User: The target is the nitroreductase of Mycolicibacterium arabiense.

Target sequence: MKETGAQSKASPAGVDLTVLPDEGWIYAQNQELEKLNCSGTTDSLALTVDGEEKQVIVVTVRGAKTGQPRRIPLMRVEHNGHYAAVASKGGYATPPAWYHNFKANPAVQLQDGMTIGNFMAREIVGEERSLWWGRAVQAFGPYEDYAEKAARQIPVFVLEPAD

Starting minibinder: MSKLYVMIINLFIEKSYEELLQIGLEIKDKIPSVVPSLSIKPQQIQLLSKKPFTDEDIEKVKKVLKEFDIGNFKVILKDKEGNILKELNISQ

The structures and the effects of all mutations are computed predictions, not measurements.

What do V6T and P36V do to the binder?

Advisor: The modelled interface improves, and this mutant becomes the working design. In strand 2, Val36 keeps proline's contact with target Leu45 and backbone hydrogen bond to Ala46, and adds one to Ser44. Unlike proline, valine has a backbone NH to donate, which may extend the strand pairing. Thr6 gives up target Ile26, and as the binder shifts, its Gln22 and Lys28 gain hydrogen bonds while its Lys78 loses a salt bridge. Neither mutation can be credited alone.

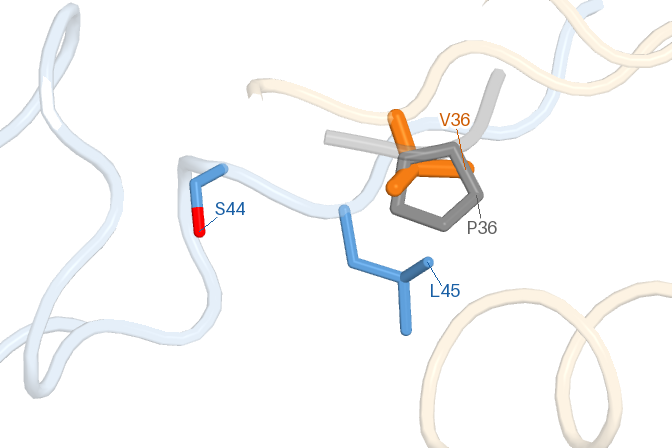
P36V beside target Ser44 and Leu45, with the old side chain gray, the new one orange and target residues blue. Here and below, any dashes link polar atoms that lie close in one sampled model; the text follows the consensus of the predictions, so the two can differ.

User: What about L25Q, K28M and V34S?

Advisor: Predicted affinity is much lower, and the mutant has no reliable placement. In the working design's helix 1, Leu25 rests against target Val58, Arg71 and Pro73, while Lys28 hydrogen-bonds to target Cys38 and Ser44. Making the first polar and removing the second's amine could both hurt. Binder Val34 has little contact to lose.

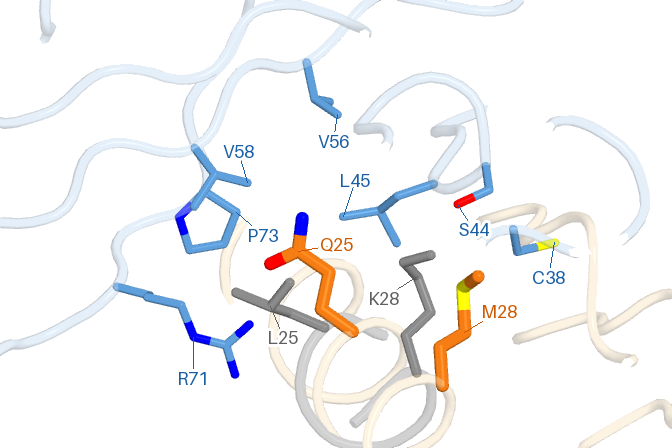
L25Q and K28M overlaid on the earlier pose, near target Cys38, Ser44, Val58 and Pro73.

User: And E18D with L21N?

Advisor: The modelled interface deteriorates. Binder Asp18 preserves the hydrogen bonds to target Ser88, Lys89 and Gly90, but loses the packing against Lys89. Further along the helix, Leu21 touches target Leu45, Val56 and Pro73, whereas Asn21 reaches only Pro73. A polar amide probably suits this nonpolar patch poorly.

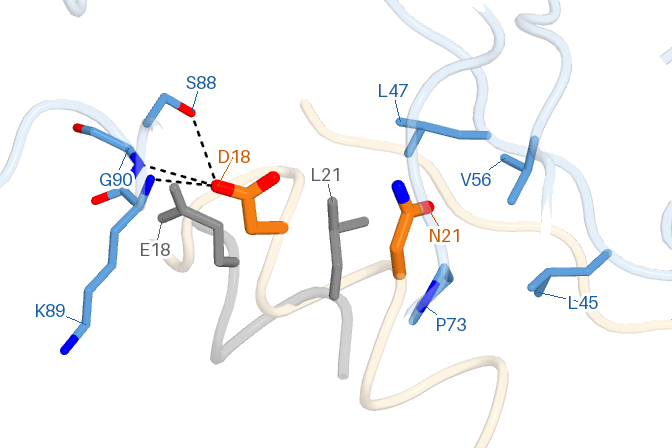
L21N and E18D with target Leu45, Val56, Pro73, Ser88 and Lys89.

User: How do P42V, K50V and L85I fare?

Advisor: Predicted affinity is much higher, so all three enter the working design. The contacts do not explain why. Binder positions 42 and 85 have no stable target contact before or after, and loop position 50 trades packing against target Leu36 for a light brush with Leu33. The binder also moves, taking its Leu21 off target Leu45.

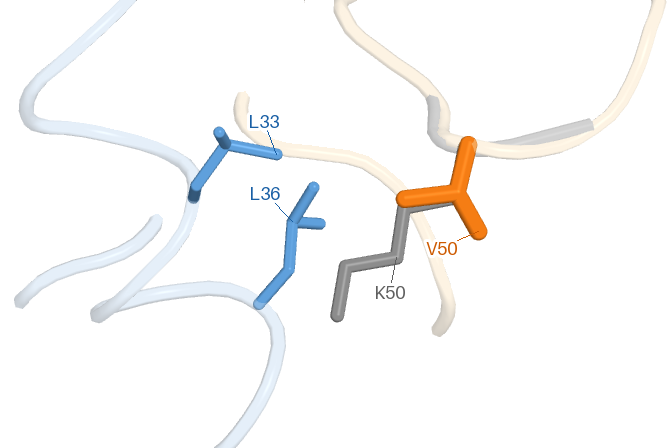
K50V near target Leu33 and Leu36, with the old binder overlaid on the new pose.

User: What happens with M1S, L25K and Q44F?

Advisor: The modelled interface deteriorates sharply, leaving no dependable pose. Binder Met1 and Gln44 have little or no contact beforehand, but Leu25 nestles among target Leu45, Val58, Arg71 and Pro73. Lysine would bring a positive charge to a largely nonpolar site beside an arginine, a plausible but unisolated cause.

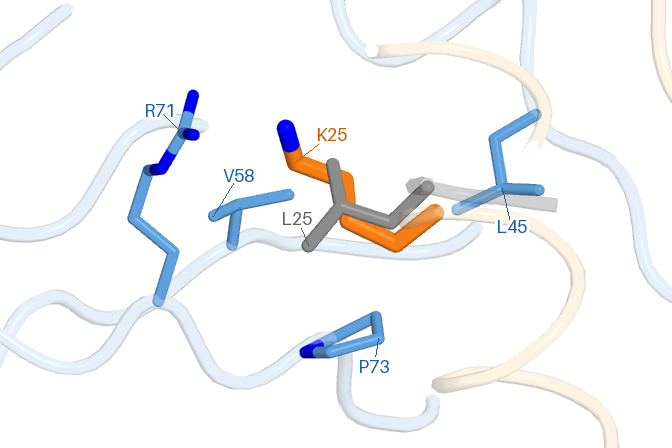
L25K among target Leu45, Val58, Arg71 and Pro73.

User: What about M1L, L21V and S39N?

Advisor: This mutant has far lower predicted affinity, and its position is uncertain. Of the original binder residues, only Leu21 makes substantial contact, with target Val56 and Pro73; Ser39 just grazes target Thr48. Valine is shorter and less suited to a helix, which may contribute.

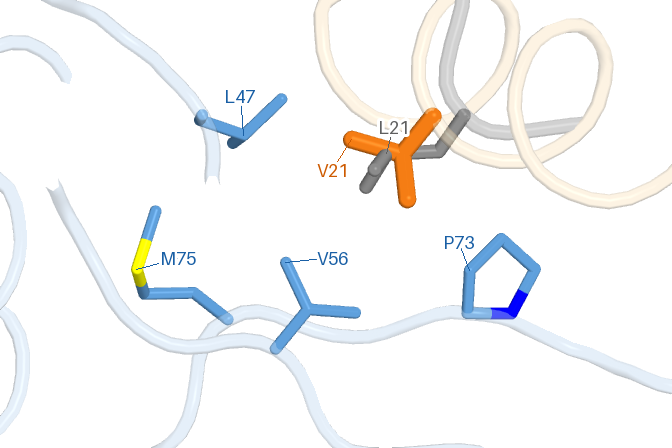
L21V near target Leu47, Val56, Pro73 and Met75.

User: And V34I, V35P and L88I?

Advisor: Predicted affinity is again much lower, with no trustworthy pose. Binder Val35 lies against target Leu36 and Ser44, while positions 34 and 88 offer little or no contact. Proline may distort strand 2 right beside its pairing with the target.

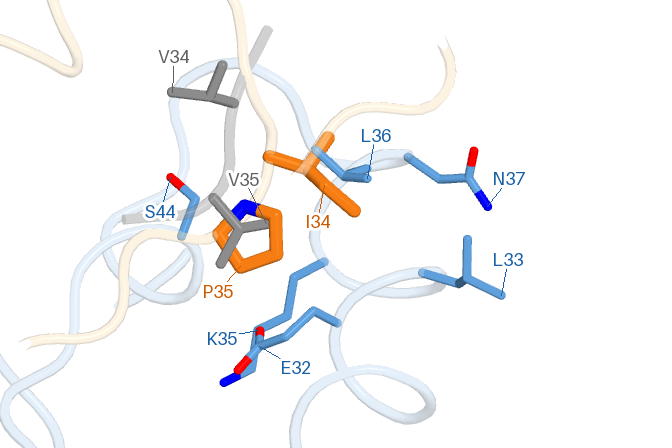
V35P and V34I overlaid on the earlier pose, near target Leu33, Leu36 and Ser44.

User: What does V35H do alone?

Advisor: It improves the modelled interface and joins the working design. His35 keeps valine's contact with target Ser44, exchanges Leu36 for Tyr27, and hydrogen-bonds to Glu53. Its ring can both pack and donate a hydrogen bond, which seems to suit this mixed surface. In the adjusted pose, binder Ser37 also bonds to target Glu53, and binder Tyr17 reaches target Gly90.

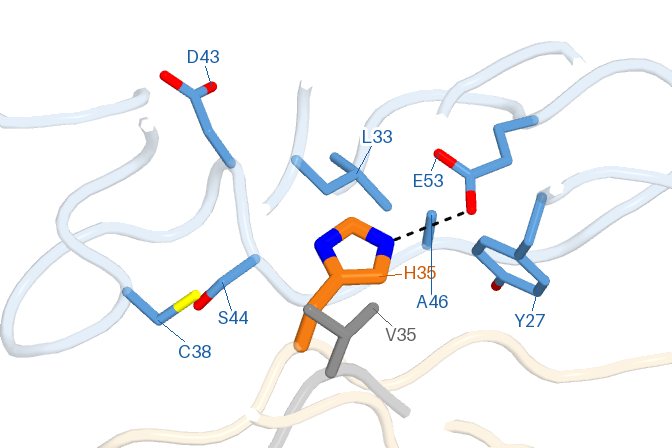
V35H with target Tyr27, Ser44 and Glu53.

User: How about L25Y with H35Y?

Advisor: The modelled interface deteriorates greatly. Binder Tyr25 retains leucine's partners. Tyr35 still bonds to target Glu53 but leaves Tyr27, and binder Ser37 loses its own bond to that glutamate. The larger rings may force the accompanying shift, though their effects cannot be separated.

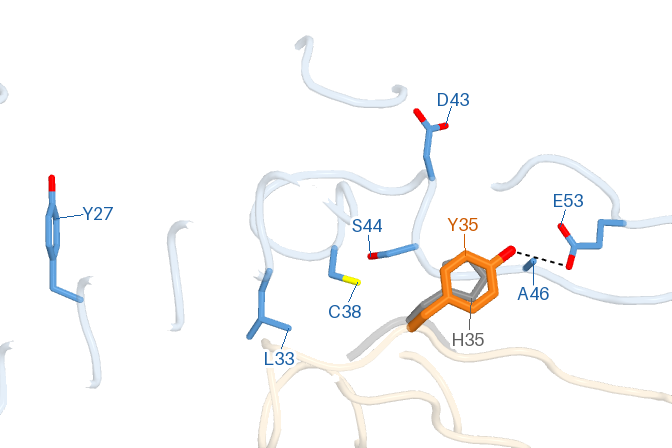
H35Y with target Tyr27, Ser44 and Glu53.

User: What follows from L4E, V34I and Q46Y?

Advisor: Predicted affinity is lower. Glu4 loses leucine's contact with target Leu33, a poor partner for a charge. Tyr46 loses glutamine's faint contacts with target Glu23 and Trp25, and Ile34 remains marginal. The binder also shifts, breaking the links from its Lys28, Pro32 and His35 to target Cys38, Ser39 and Tyr27, respectively.

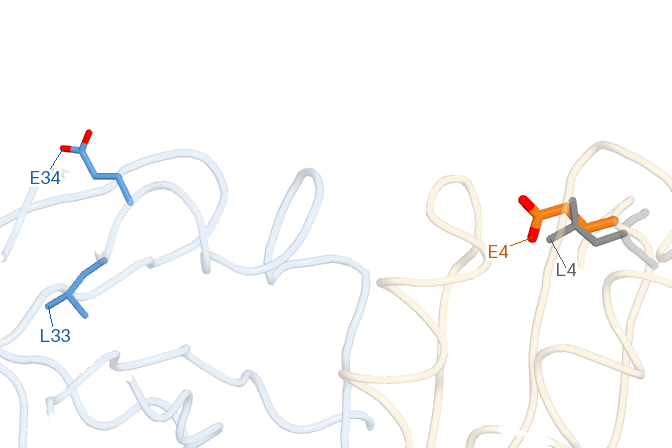
L4E near target Leu33 and Glu34.

User: And E18D paired with L25I?

Advisor: The modelled interface deteriorates markedly. Binder Asp18 gains hydrogen bonds to target Ser88 and Gly90, but binder Tyr17 loses its bond to that serine. Ile25 no longer reaches target Leu45, perhaps because it branches closer to the backbone than leucine. Binder Pro32 and His35 also part from target Ser39 and Tyr27, so the new bonds come with losses elsewhere.

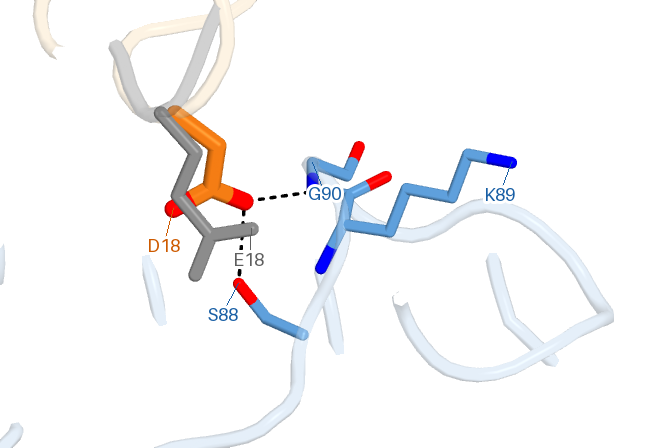
E18D near target Ser88, Lys89 and Gly90, with the old binder overlaid on the new pose.

User: What about L11F, K28F and Q43F?

Advisor: Together they give much lower predicted affinity. Phe28 cannot make lysine's hydrogen bonds to target Cys38 and Ser44, and only skims the latter. Phe43 loses glutamine's contact with target Pro12, while position 11 stays out of the interface. Binder Pro32, His35 and Ser37 lose contacts too, although Glu18 gains a bond to target Ser88.

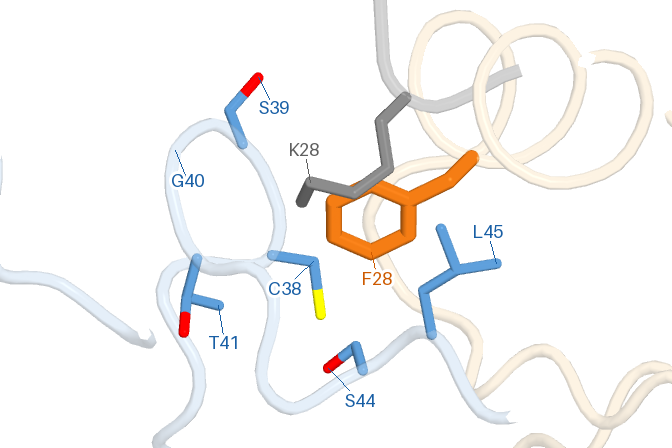
K28F near target Cys38, Ser39 and Ser44.

User: What does L48Y do?

Advisor: Predicted affinity is essentially unchanged, and the working design keeps Leu48. In strand 3, tyrosine swaps packing against target Tyr27 for glancing contacts with Leu20, Glu23 and Trp25. Binder Thr6 and Ile8 gain target Leu20, and binder Asn10 bonds to target Leu17, but binder Ile40 leaves target Phe140. The gains and losses may cancel.

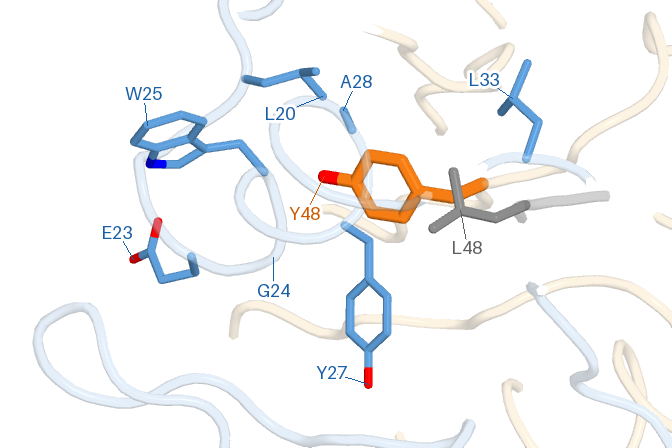
L48Y among target Leu20, Glu23, Trp25 and Tyr27.

User: And Q46F?

Advisor: The modelled interface deteriorates severely. In strand 3, Gln46 only brushes target Glu23 and Trp25, and Phe46 has no lasting contact. The binder moves, its His35 gaining target Leu36 and its Pro32 losing target Ser39. These small changes do not account for so large an effect.

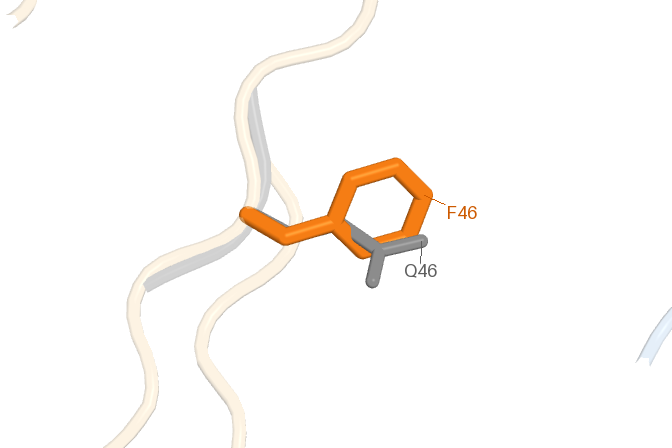
Q46F with the old binder overlaid on the new pose and no target residue close enough to draw.

User: How do K28R and V34L fare?

Advisor: Predicted affinity comes out lower. Arg28 keeps the bond to target Ser44 but switches from the backbone of Cys38 to that of Thr41, and sits near target Arg71, where like charges may repel. Leu34 makes only light contacts. Binder Ser49 and Val50 gain bonds to target Glu34, while binder Pro32 and His35 lose target Ser39 and Tyr27.

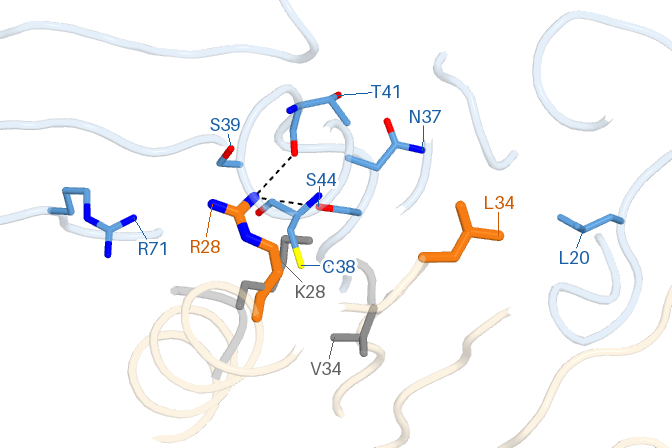
K28R and V34L near target Cys38, Thr41, Ser44 and Arg71, with the old binder overlaid on the new pose.

User: What about K28F by itself?

Advisor: The modelled interface deteriorates steeply. The ring lies against target Trp25 and Ser44, but lysine's hydrogen bonds disappear, along with the same Pro32 and His35 contacts. New bonds from binder Tyr17 and Glu18 do not compensate. This single mutation suggests that lysine's amine helps hold the binder against the target loop containing Cys38 and Ser44.

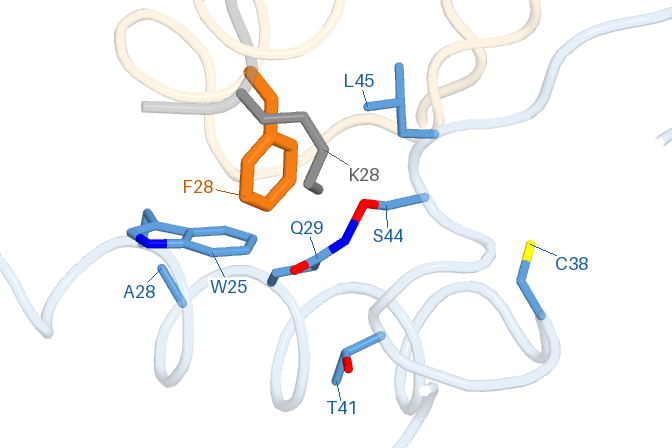
K28F with target Trp25, Cys38 and Ser44.

User: And S37I with V42G?

Advisor: This pair lowers predicted affinity. Binder Ser37 hydrogen-bonds to target Thr48 and Glu53, whereas isoleucine, lacking a hydroxyl, merely leans on Thr48. Gly42 loses valine's contact with target Val15 and may loosen its own loop. Either could be responsible.

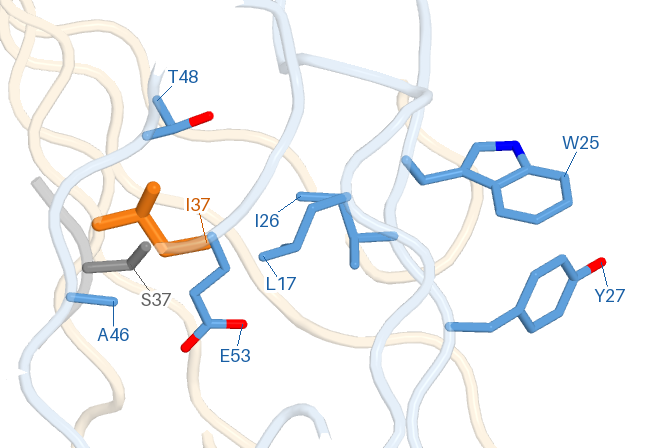
S37I near target Thr48 and Glu53.

User: Which design is best overall, and what does this target want?

Advisor: The best is the working design carrying V6T, V35H, P36V, P42V, K50V and L85I, with much higher predicted affinity than the start.

Final sequence: MSKLYTMIINLFIEKSYEELLQIGLEIKDKIPSVHVSLSIKVQQIQLLSVKPFTDEDIEKVKKVLKEFDIGNFKVILKDKEGNIIKELNISQ

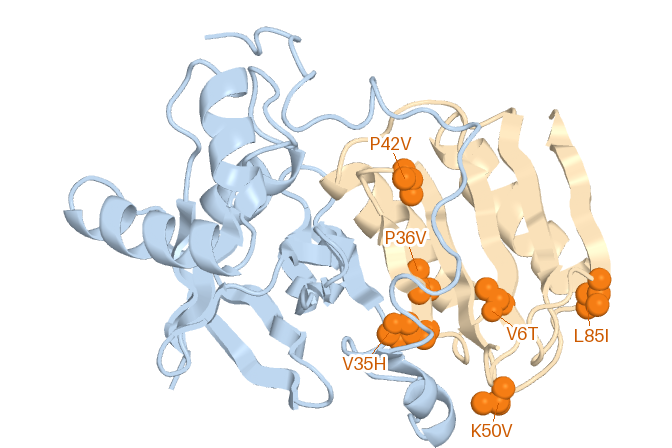
The whole final complex, with the target pale blue, the binder pale orange and side chains that differ from the start as orange spheres.

The predictions favor a binder that presents a helix and a pairing strand. On the helix, aromatic Tyr17 sits among target Leu47, Met75, Phe140, Tyr143 and Tyr146, though no mutation tests it. Leucine appears preferred at binder positions 21 and 25, covering the nonpolar patch around target Val56, Val58 and Pro73. Polar side chains surround them: Glu18 bonds to target Lys89, Gln22 and Asp29 engage target Arg71, and Lys28 bonds to target Cys38 and Ser44.

On the strand, the predictions favor backbone pairing from Val36 and Leu38 to target Ser44, Ala46 and Thr48, with His35 and Ser37 offering hydrogen bonds to target Glu53. Many poorer mutants lose the links from binder Pro32 to target Ser39 and from binder His35 to target Tyr27, so both seem worth preserving.

The clearest thing to avoid in the binder is phenylalanine at 28 or 46. Less certainly, since these come with other mutations, the predictions disfavor shorter side chains at 21, polar, bulkier or beta-branched ones at 25, arginine at 28, proline or tyrosine at 35, and a nonpolar residue at 37.